The starting design was an antibody Fv, modelled against an ABM domain-containing protein. Nothing was measured in a lab: every structure and outcome here was a computed prediction.

The target: MAVKAYLEITMQIPAENRKAAAKVYSDYRKPFLETIPGAESKALLVRDEDVQVLHGFDSIEHAEDYLKSEMFTKHVFPCLKPTWTADPEVRIFSVVG

The starting design: VH: EVQLVQSGAEVKKPGSSVKVSCKASGGTDNPYLVSWVRQAPGQGLEWMGGIFVLINLKNYAQKFQGRVTITADESTSTAYMELSSLRSEDTAVYYCARTDYETPDNEITSWGQGTLVTVSS VL: NFMLTQPHSVSESPGKTVTISCTRSSGDIGKRNLYWYQQRPGSAPTTVIYRHDERPSGVPDRFSGSIDSSSNSASLTISGLKTEDEADYYCQSYESFLSDAVFGGGTKLTVL

Structure prediction before any mutation:
């Protein structure tokens, strides 16, 4: 399937918390790809300034549904919340090219 | 079943601000979205903006960008909408609506009773 | 941005069936959730259809929603009309569930 939408969750995570955040990412990467409708890809992106999880979906609707899902709302988000210092930036993009 | 109670009617002068509250009771642990919708006298419904509370994700209608601020306090189950630089055309009933998602496909929406805001000199 | 266009008014007799249309100006109406709200005079709106054709608990099954991709429109159909159905009806859709939500202009239903 082609990726038609990206969900970007960008987080301000200080260096001392990055190992814990990376563990949440790796614990849920395979379950995300296997069980979340429309999930096509998942990547952890790191800069000195911030950390981003980049999610590829086959549609904008499926990206939005993930934000409402039990996996995100009851597991991923609560486990990541202790690691950041500010509310995450959440953006959804359509793929045009 | 979520029940929403909004703050009382307000009379405001042009140029001032109003902050309307929307308190929920009977809610669950489900993720939810709070939307703000207004209705001027004799007019239709107009979306102002909303907040997906868990992640504090906010969006505002372009018409209100820069004048509207939507916030939520999870500890009191209360959402707020503040509209600044009020004009006479902002006279309307302001509604909150809360959509709880049991699953992505199964949603339950409750509406507040409305708050009349009158802007006059 | 897009617009949702509804007829200003419709009327029909008790016991009959009425259909209220909602036409989307751009973007595929079937690709985004669409909602229908009922508002009786002096009251807050209530949801009668969500996700195109789903009824909330407590909404009678004589209310139904549908979409027609060829005309890029949605319809609210009310069968077995009752005088209590006399209200304003609004459709609503969006580009995403958090942004660019738009209401139709509303349709006054008169039950004669």
């Amino acid at each position: 399937m082609a990726v038609k939408a990206y969900l970007e969750i960008t987080m301000q995570i200080p260096a001392e918390n990055r190992k814990a955040a990376a563990k949440v990412y790796s614990d849920y990467r395979k379950p995300f790809l296997e069980t979340i409708p429309g999930a096509e890809s998942k990547a952890l992106l790191v800069r000195d300034e911030d950390v981003q999880v980049l999610h590829g979906f086959d549609s904008i609707e499926h990206a939005e549904d993930y934000l409402k899902s039990e996996m995100f709302t009851k597991h991923v988000f609560p486990c990541l919340k202790p690691t950041w210092t500010a509310d995450p930036e959440v953006r959804i993009f359509s793929v045009v090219g | 079943e979520v029940q929403l109670v909004q703050s009382g009617a307000e009379v405001k002068k042009p140029g001032s601000s109003v902050k309307v509250s929307c308190k929920a009771s009977g809610g669950t642990d489900n993720p939810y979205l709070v939307s703000w919708v207004r209705q001027a006298p004799g007019q239709g419904l107009e979306w102002m903006g909303g907040i997906f509370v868990l992640i504090n994700l906010k969006n505002y209608a372009q018409k209100f960008q820069g004048r509207v601020t939507i916030t939520a306090d999870e500890s009191t189950s209360t959402a707020y909408m503040e509209l600044s630089s009020l004009r006479s055309e902002d006279t309307a009933v302001y509604y909150c609506a809360r959509t709880d998602y049991e699953t992505p496909d199964n949603e339950i929406t409750s509406w507040g009773q409305g708050t009349l805001v009158t802007v006059s000199s | 941005n897009f617009m949702l266009t509804q007829p200003h008014s419709v009327s029909e007799s008790p016991g009959k069936t009425v259909t209220i249309s909602c036409t989307r100006s751009s973007g595929d109406i079937g690709k985004r959730n669409l909602y229908w709200y009922q508002q009786r005079p002096g009251s807050a709106p209530t949801t009668v259809i969500y996700r195109h054709d789903e009824r909330p608990s407590g909404v009678p099954d004589r209310f139904s929603g549908s979409i027609d991709s060829s005309s890029n429109s949605a319809s609210l159909t009310i069968s077995g009309l009752k005088t209590e159905d006399e209200a304003d009806y609004y459709c609503q859709s969006y580009e995403s569930f958090l942004s660019d939500a738009v209401f139709g202009g509303g349709t006054k239903l008169t039950v004669l």

Numbering is sequential along each chain, without an antibody scheme. Binder residues are marked heavy or light.

The antibody sat on a mostly helical surface. In CDR-H2, heavy F52, L54 and I55 covered a largely hydrophobic patch of target L67, F72, T73, F77 and V90. In CDR-H3, heavy Y101 and P104 rested against target K68, as did light F97 from CDR-L3.

## Variant 1

The first variant was heavy T103D + light E95D. The threonine had no lasting target contact, and the glutamate grazed target E64. The prediction was much weaker binding than the start, with no reliable pose. Such sparse contacts did not explain the loss, though added negative charge may have suited this acidic helix poorly.

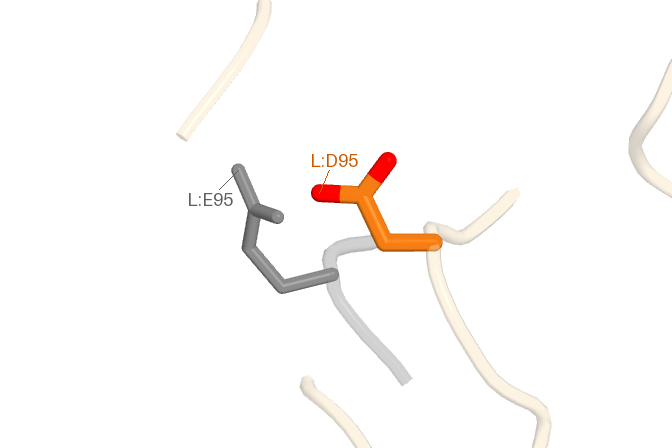
Light E95D, with the old side chain gray and the new one orange; target residues, blue elsewhere, are too distant to appear. These views use one predicted model apiece and draw its polar contacts as dashes; the text follows the consensus of the predictions, so the two can differ.

## Variant 2

Next came heavy L54Y + heavy N56H + light R32Y. The leucine lay against target T73 and F77, the asparagine hydrogen-bonded to target D87, and the arginine brushed target I60. In predicted binding, this set fell far behind the start and could not be placed confidently. Crowding or a lost hydrogen bond could have contributed.

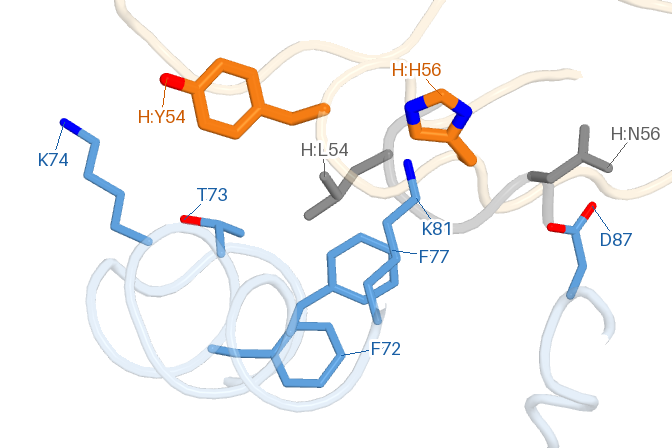
Heavy L54Y + N56H near target T73, F77 and D87.

## Variant 3

Heavy F52W + P104D changed the phenylalanine on target L67 and the proline against target D65 and K68. The modelled hold was much weaker than the start's, with no clear pose. Aspartate may have repelled target D65, or tryptophan may have been too large.

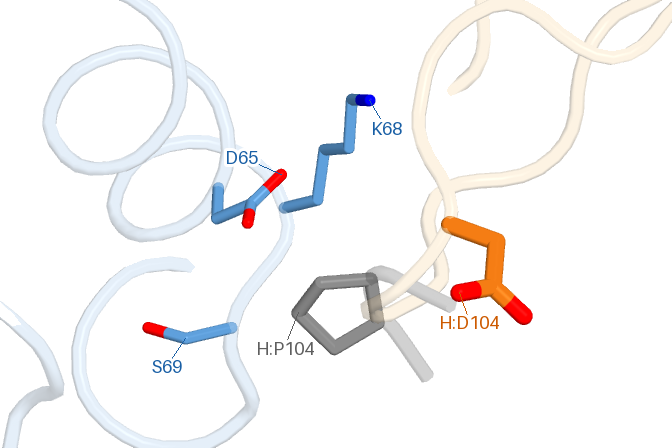
Heavy P104D, laid onto the earlier pose, with target D65, K68 and S69.

## Variant 4

Heavy D105L + light Y94I + light E95L replaced an aspartate close to target D65 and two residues skimming target E64. With these substitutions, the antibody was expected to bind better, and it became the current lead. The leucines only brushed those acids, and light I94 made no stable contact. Relief of charge repulsion was a plausible reason.

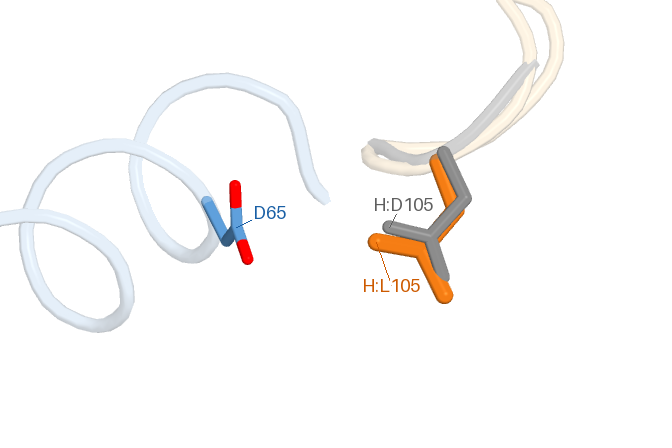
Heavy D105L beside target D65.

## Variant 5

In heavy N30E + L57W, the asparagine had grazed target K74, and the leucine had rested on target V90. Introduced into the current lead, the pair produced a large predicted loss in binding. No trustworthy pose emerged, leaving the cause open.

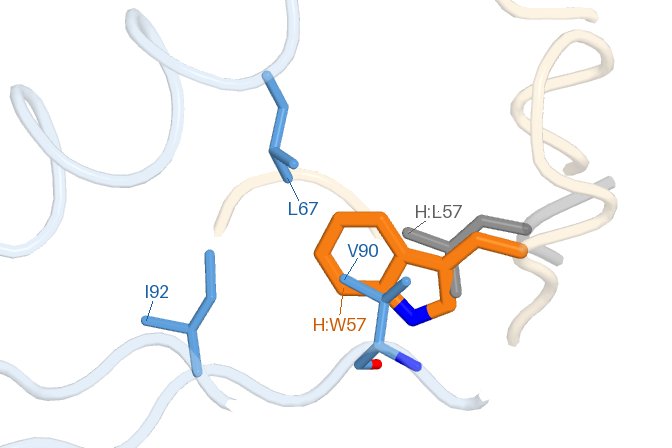
Heavy L57W with target L67, V90 and I92.

## Variant 6

Heavy P31Q + light S96R replaced a proline against target T73 and a serine hydrogen-bonded to target E64. Judged against the current lead, the computed hold was far looser, and the pose was uncertain. Perhaps long side chains fitted poorly where compact ones had sat.

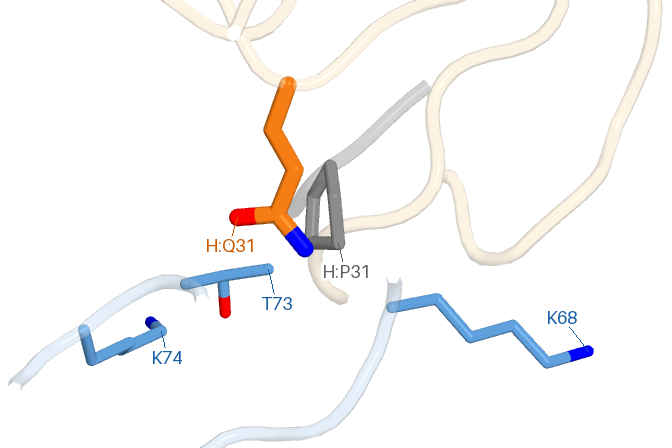
Heavy P31Q with target K68, T73 and K74.

## Variant 7

Then came heavy I55L + light K31S. The isoleucine contacted target F72, F77 and V90, while the lysine just reached target E61. This variant was predicted to bind more tightly and became the current lead. Heavy L55 kept both target phenylalanines, light S31 had no steady partner, and heavy F52 eased off target L67. Leucine's shape may have fitted better, but the contacts showed no obvious gain.

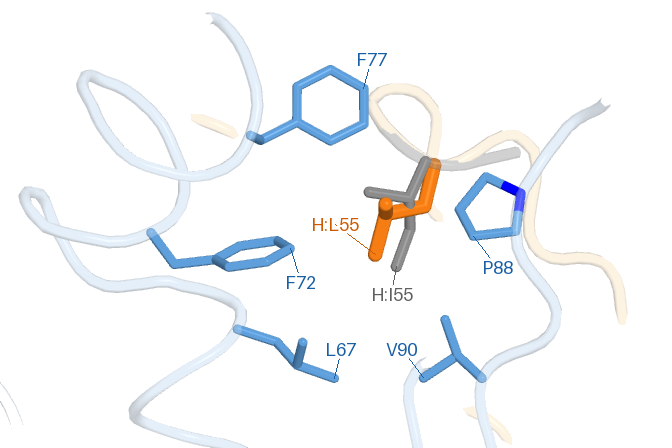
Heavy I55L among target L67, F72, F77 and V90.

## Variant 8

Heavy Y101Q + light S96H altered the tyrosine lying against target K68 and a serine now only grazing target E64. The pair was computed to underperform the current lead by a wide margin. Both new side chains merely brushed those partners. Heavy E107 gained a salt bridge to target K68, but heavy P104 lost target D65 and S69, suggesting that charge pairing could not replace the packing.

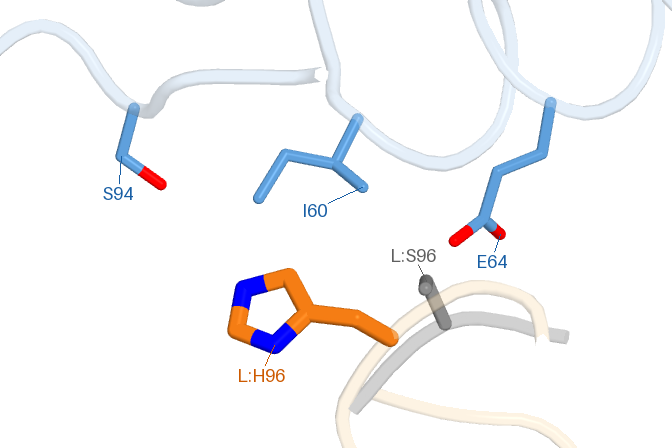
Light S96H with target I60, E64 and S94.

## Variant 9

Heavy L57W + P104Y enlarged the leucine on target V90 and the proline against target D65, K68 and S69. The predicted hold was much weaker. Tryptophan added target L67, and salt bridges joined heavy E107 to target K68 and light R32 to target E61, but tyrosine missed target S69. Proline's rigidity may have mattered more than extra contacts, although heavy L57W had also featured in an earlier loss.

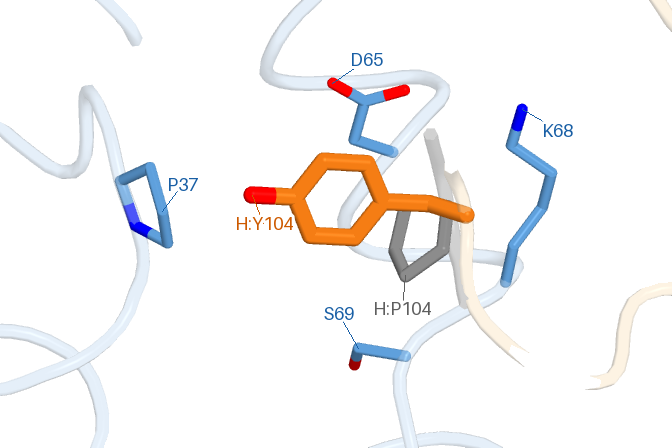
Heavy P104Y with target D65, K68 and S69.

## Variant 10

In heavy F52Y + light P56A, the phenylalanine had only skimmed target L67, and the proline had no regular contact. Given this pair, the antibody was expected to bind better, making it the current lead. Heavy Y52 hydrogen-bonded to the backbone of target L67, while heavy P31 lost target K68. The added hydroxyl was a likely contributor, though it was never tested alone.

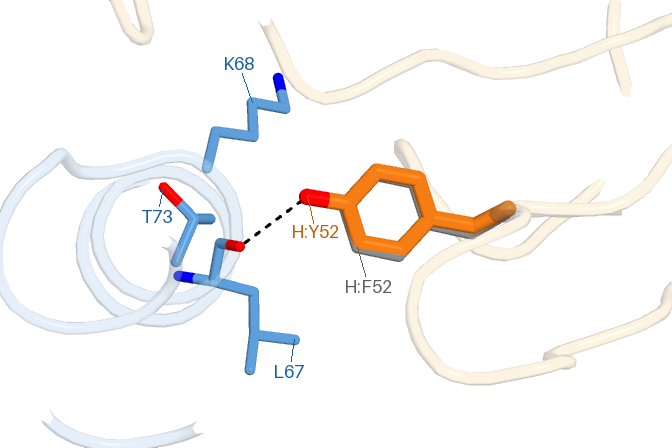
Heavy F52Y with target L67, K68 and T73.

## Variant 11

Heavy L54I + Y101R changed the leucine on target T73 and F77 and the tyrosine on target K68. Together they brought a steep predicted drop in binding, without a dependable pose. Arginine may have repelled the lysine, and isoleucine's earlier branching may have disturbed the packing.

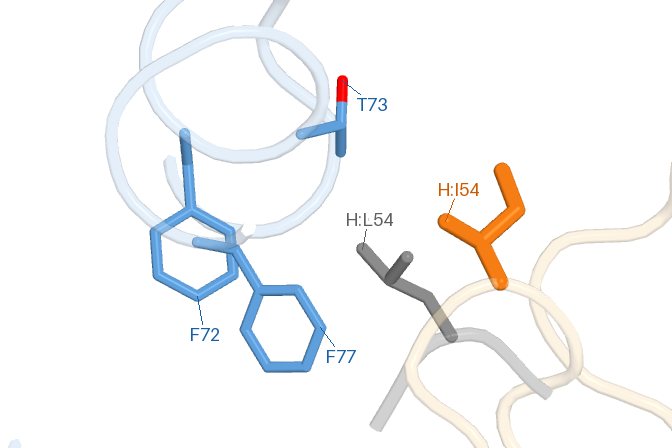
Heavy L54I with target F72, T73 and F77.

## Variant 12

Heavy N30L + light F97Y replaced the asparagine grazing target K74 and the phenylalanine nestled against target E64, L67 and K68. Beside the current lead, the modelled grip was far looser, with no convincing placement. One possibility was that the new hydroxyl found neither room nor a partner.

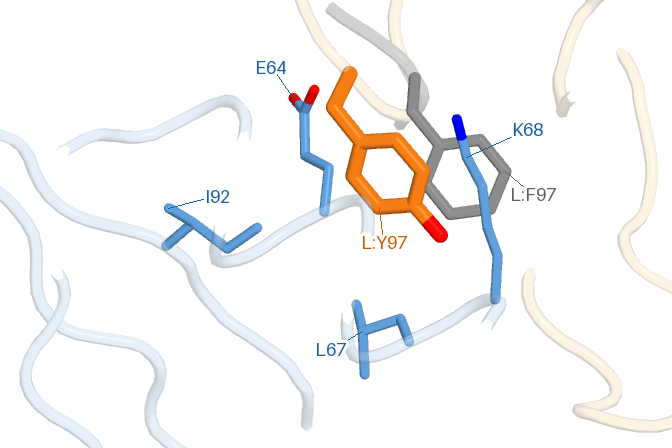
Light F97Y, laid onto the earlier pose, with target E64, L67 and K68.

## Variant 13

In light S31T + R32F, the serine had brushed target E61, and the arginine had formed a salt bridge with target E64. The variant was predicted to bind less tightly. Neither replacement kept a steady contact, so the missing salt bridge was a likely cause.

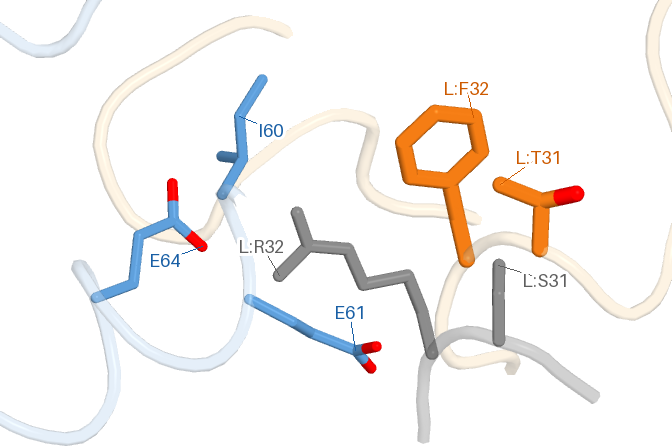
Light S31T + R32F with target I60, E61 and E64.

## Variant 14

Light N33P + E54K changed two residues with no persistent target contact. In predicted binding, this pair outperformed the current lead and replaced it. The new residues also stayed clear, so contacts did not explain the gain. Proline might have stiffened the loop carrying light R32, or the charge reversal might have acted at a distance.

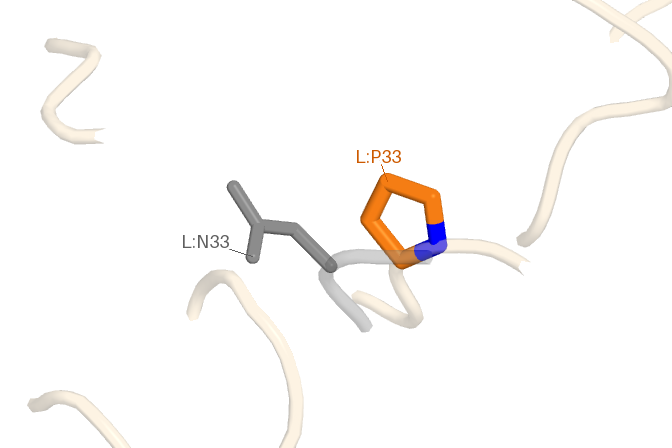
Light N33P, with no target residue near enough to draw.

## Variant 15

Heavy N56F + Y101F replaced the asparagine hydrogen-bonded to target D87 and the tyrosine against target K68. The computed hold was weaker. Heavy F101 still lay on the lysine and heavy L54 gained target F72, but heavy F56 only grazed target D87. That pointed tentatively to the lost hydrogen bond.

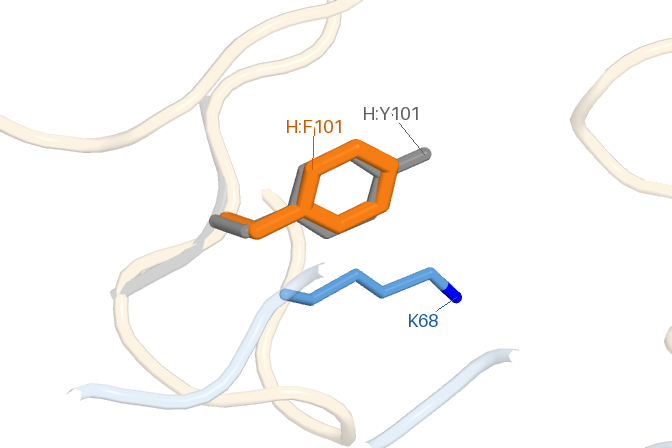
Heavy Y101F beside target K68.

## Variant 16

Light S31K + L34V restored the original lysine and shortened a leucine, at positions then lacking steady contacts. The antibody was expected to bind about as well, and the current lead stayed. Neither new residue engaged the target, hinting that light K31S had mattered little in variant 7.

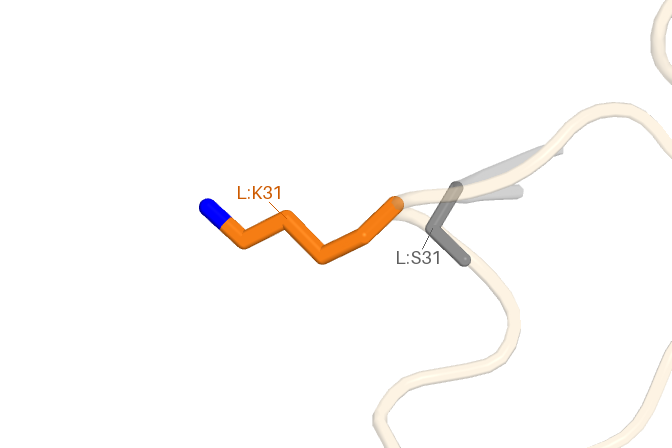
Light S31K, with no target residue in drawing range.

## Variant 17

Heavy D29F + L105D changed an aspartate whose backbone hydrogen-bonded to target K74 and a leucine skimming target D65. The pair produced a predicted loss in binding. The backbone bond survived, but heavy D105 again faced a like charge, consistent with the repulsion inferred in variant 4.

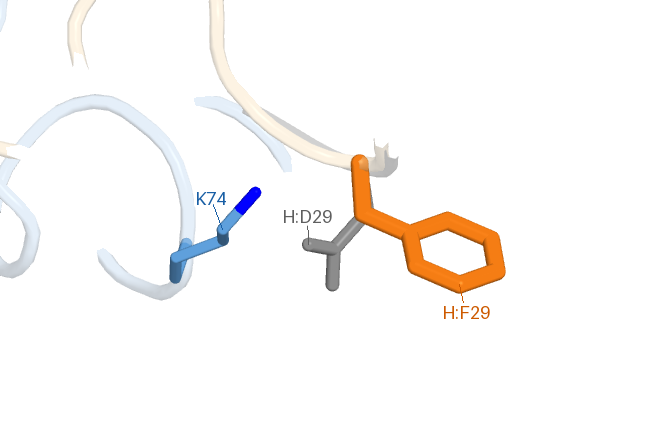
Heavy D29F beside target K74.

## Variant 18

Heavy N30Q + P31H altered the asparagine just reaching target K74 and the proline resting on target T73. Against the current lead, the predicted hold was much looser, and the pose was unresolved. As in variant 6, removing this proline may have unsettled CDR-H1, though every substitution of heavy N30 also accompanied a large loss.

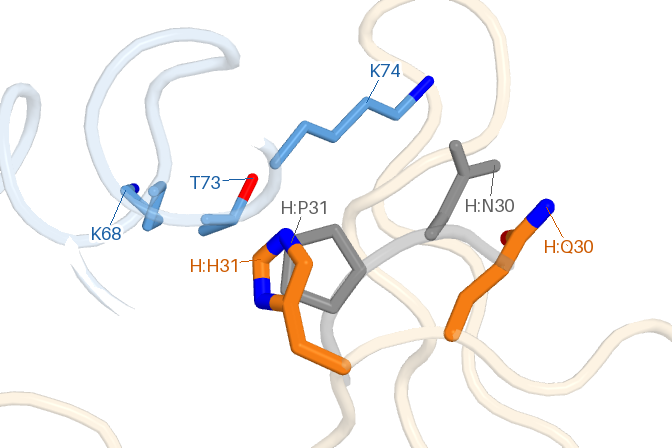
Heavy N30Q + P31H with target K68, T73 and K74.

## The resulting design

The best design was variant 14, predicted to bind far better than the start and with a confidently modelled interface. It carried heavy F52Y + I55L + D105L and light K31S + N33P + E54K + P56A + Y94I + E95L.

Its sequence: VH: EVQLVQSGAEVKKPGSSVKVSCKASGGTDNPYLVSWVRQAPGQGLEWMGGIYVLLNLKNYAQKFQGRVTITADESTSTAYMELSSLRSEDTAVYYCARTDYETPLNEITSWGQGTLVTVSS VL: NFMLTQPHSVSESPGKTVTISCTRSSGDIGSRPLYWYQQRPGSAPTTVIYRHDKRASGVPDRFSGSIDSSSNSASLTISGLKTEDEADYYCQSILSFLSDAVFGGGTKLTVL

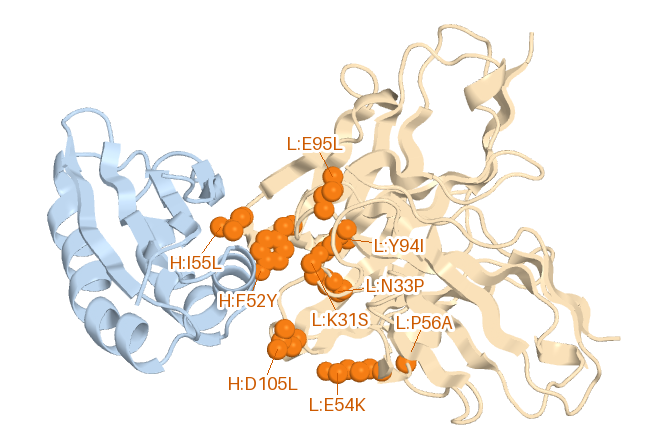
The whole final complex, with the target pale blue, the binder pale orange and side chains differing from the start as orange spheres.

So what did this target want? Substitutions always came in groups, so each preference remained an inference. On the hydrophobic patch, the predictions favored leucines at heavy 54, 55 and 57. Beside them they favored hydrogen bonds, from heavy Y52 to the backbone of target L67 and from heavy N56 to target D87.

Around target K68, they favored the aromatic rings of heavy Y101 and light F97, with compact prolines at heavy 104 and, against target T73, heavy 31. Near target E64 and D65, they favored a positive light R32 and uncharged residues at light 95 and heavy 105.

The changes to avoid, by these predictions, were acids facing that acidic stretch, larger rings in CDR-H2, replacement of either contacting proline, and loss of the aromatic packing around target K68.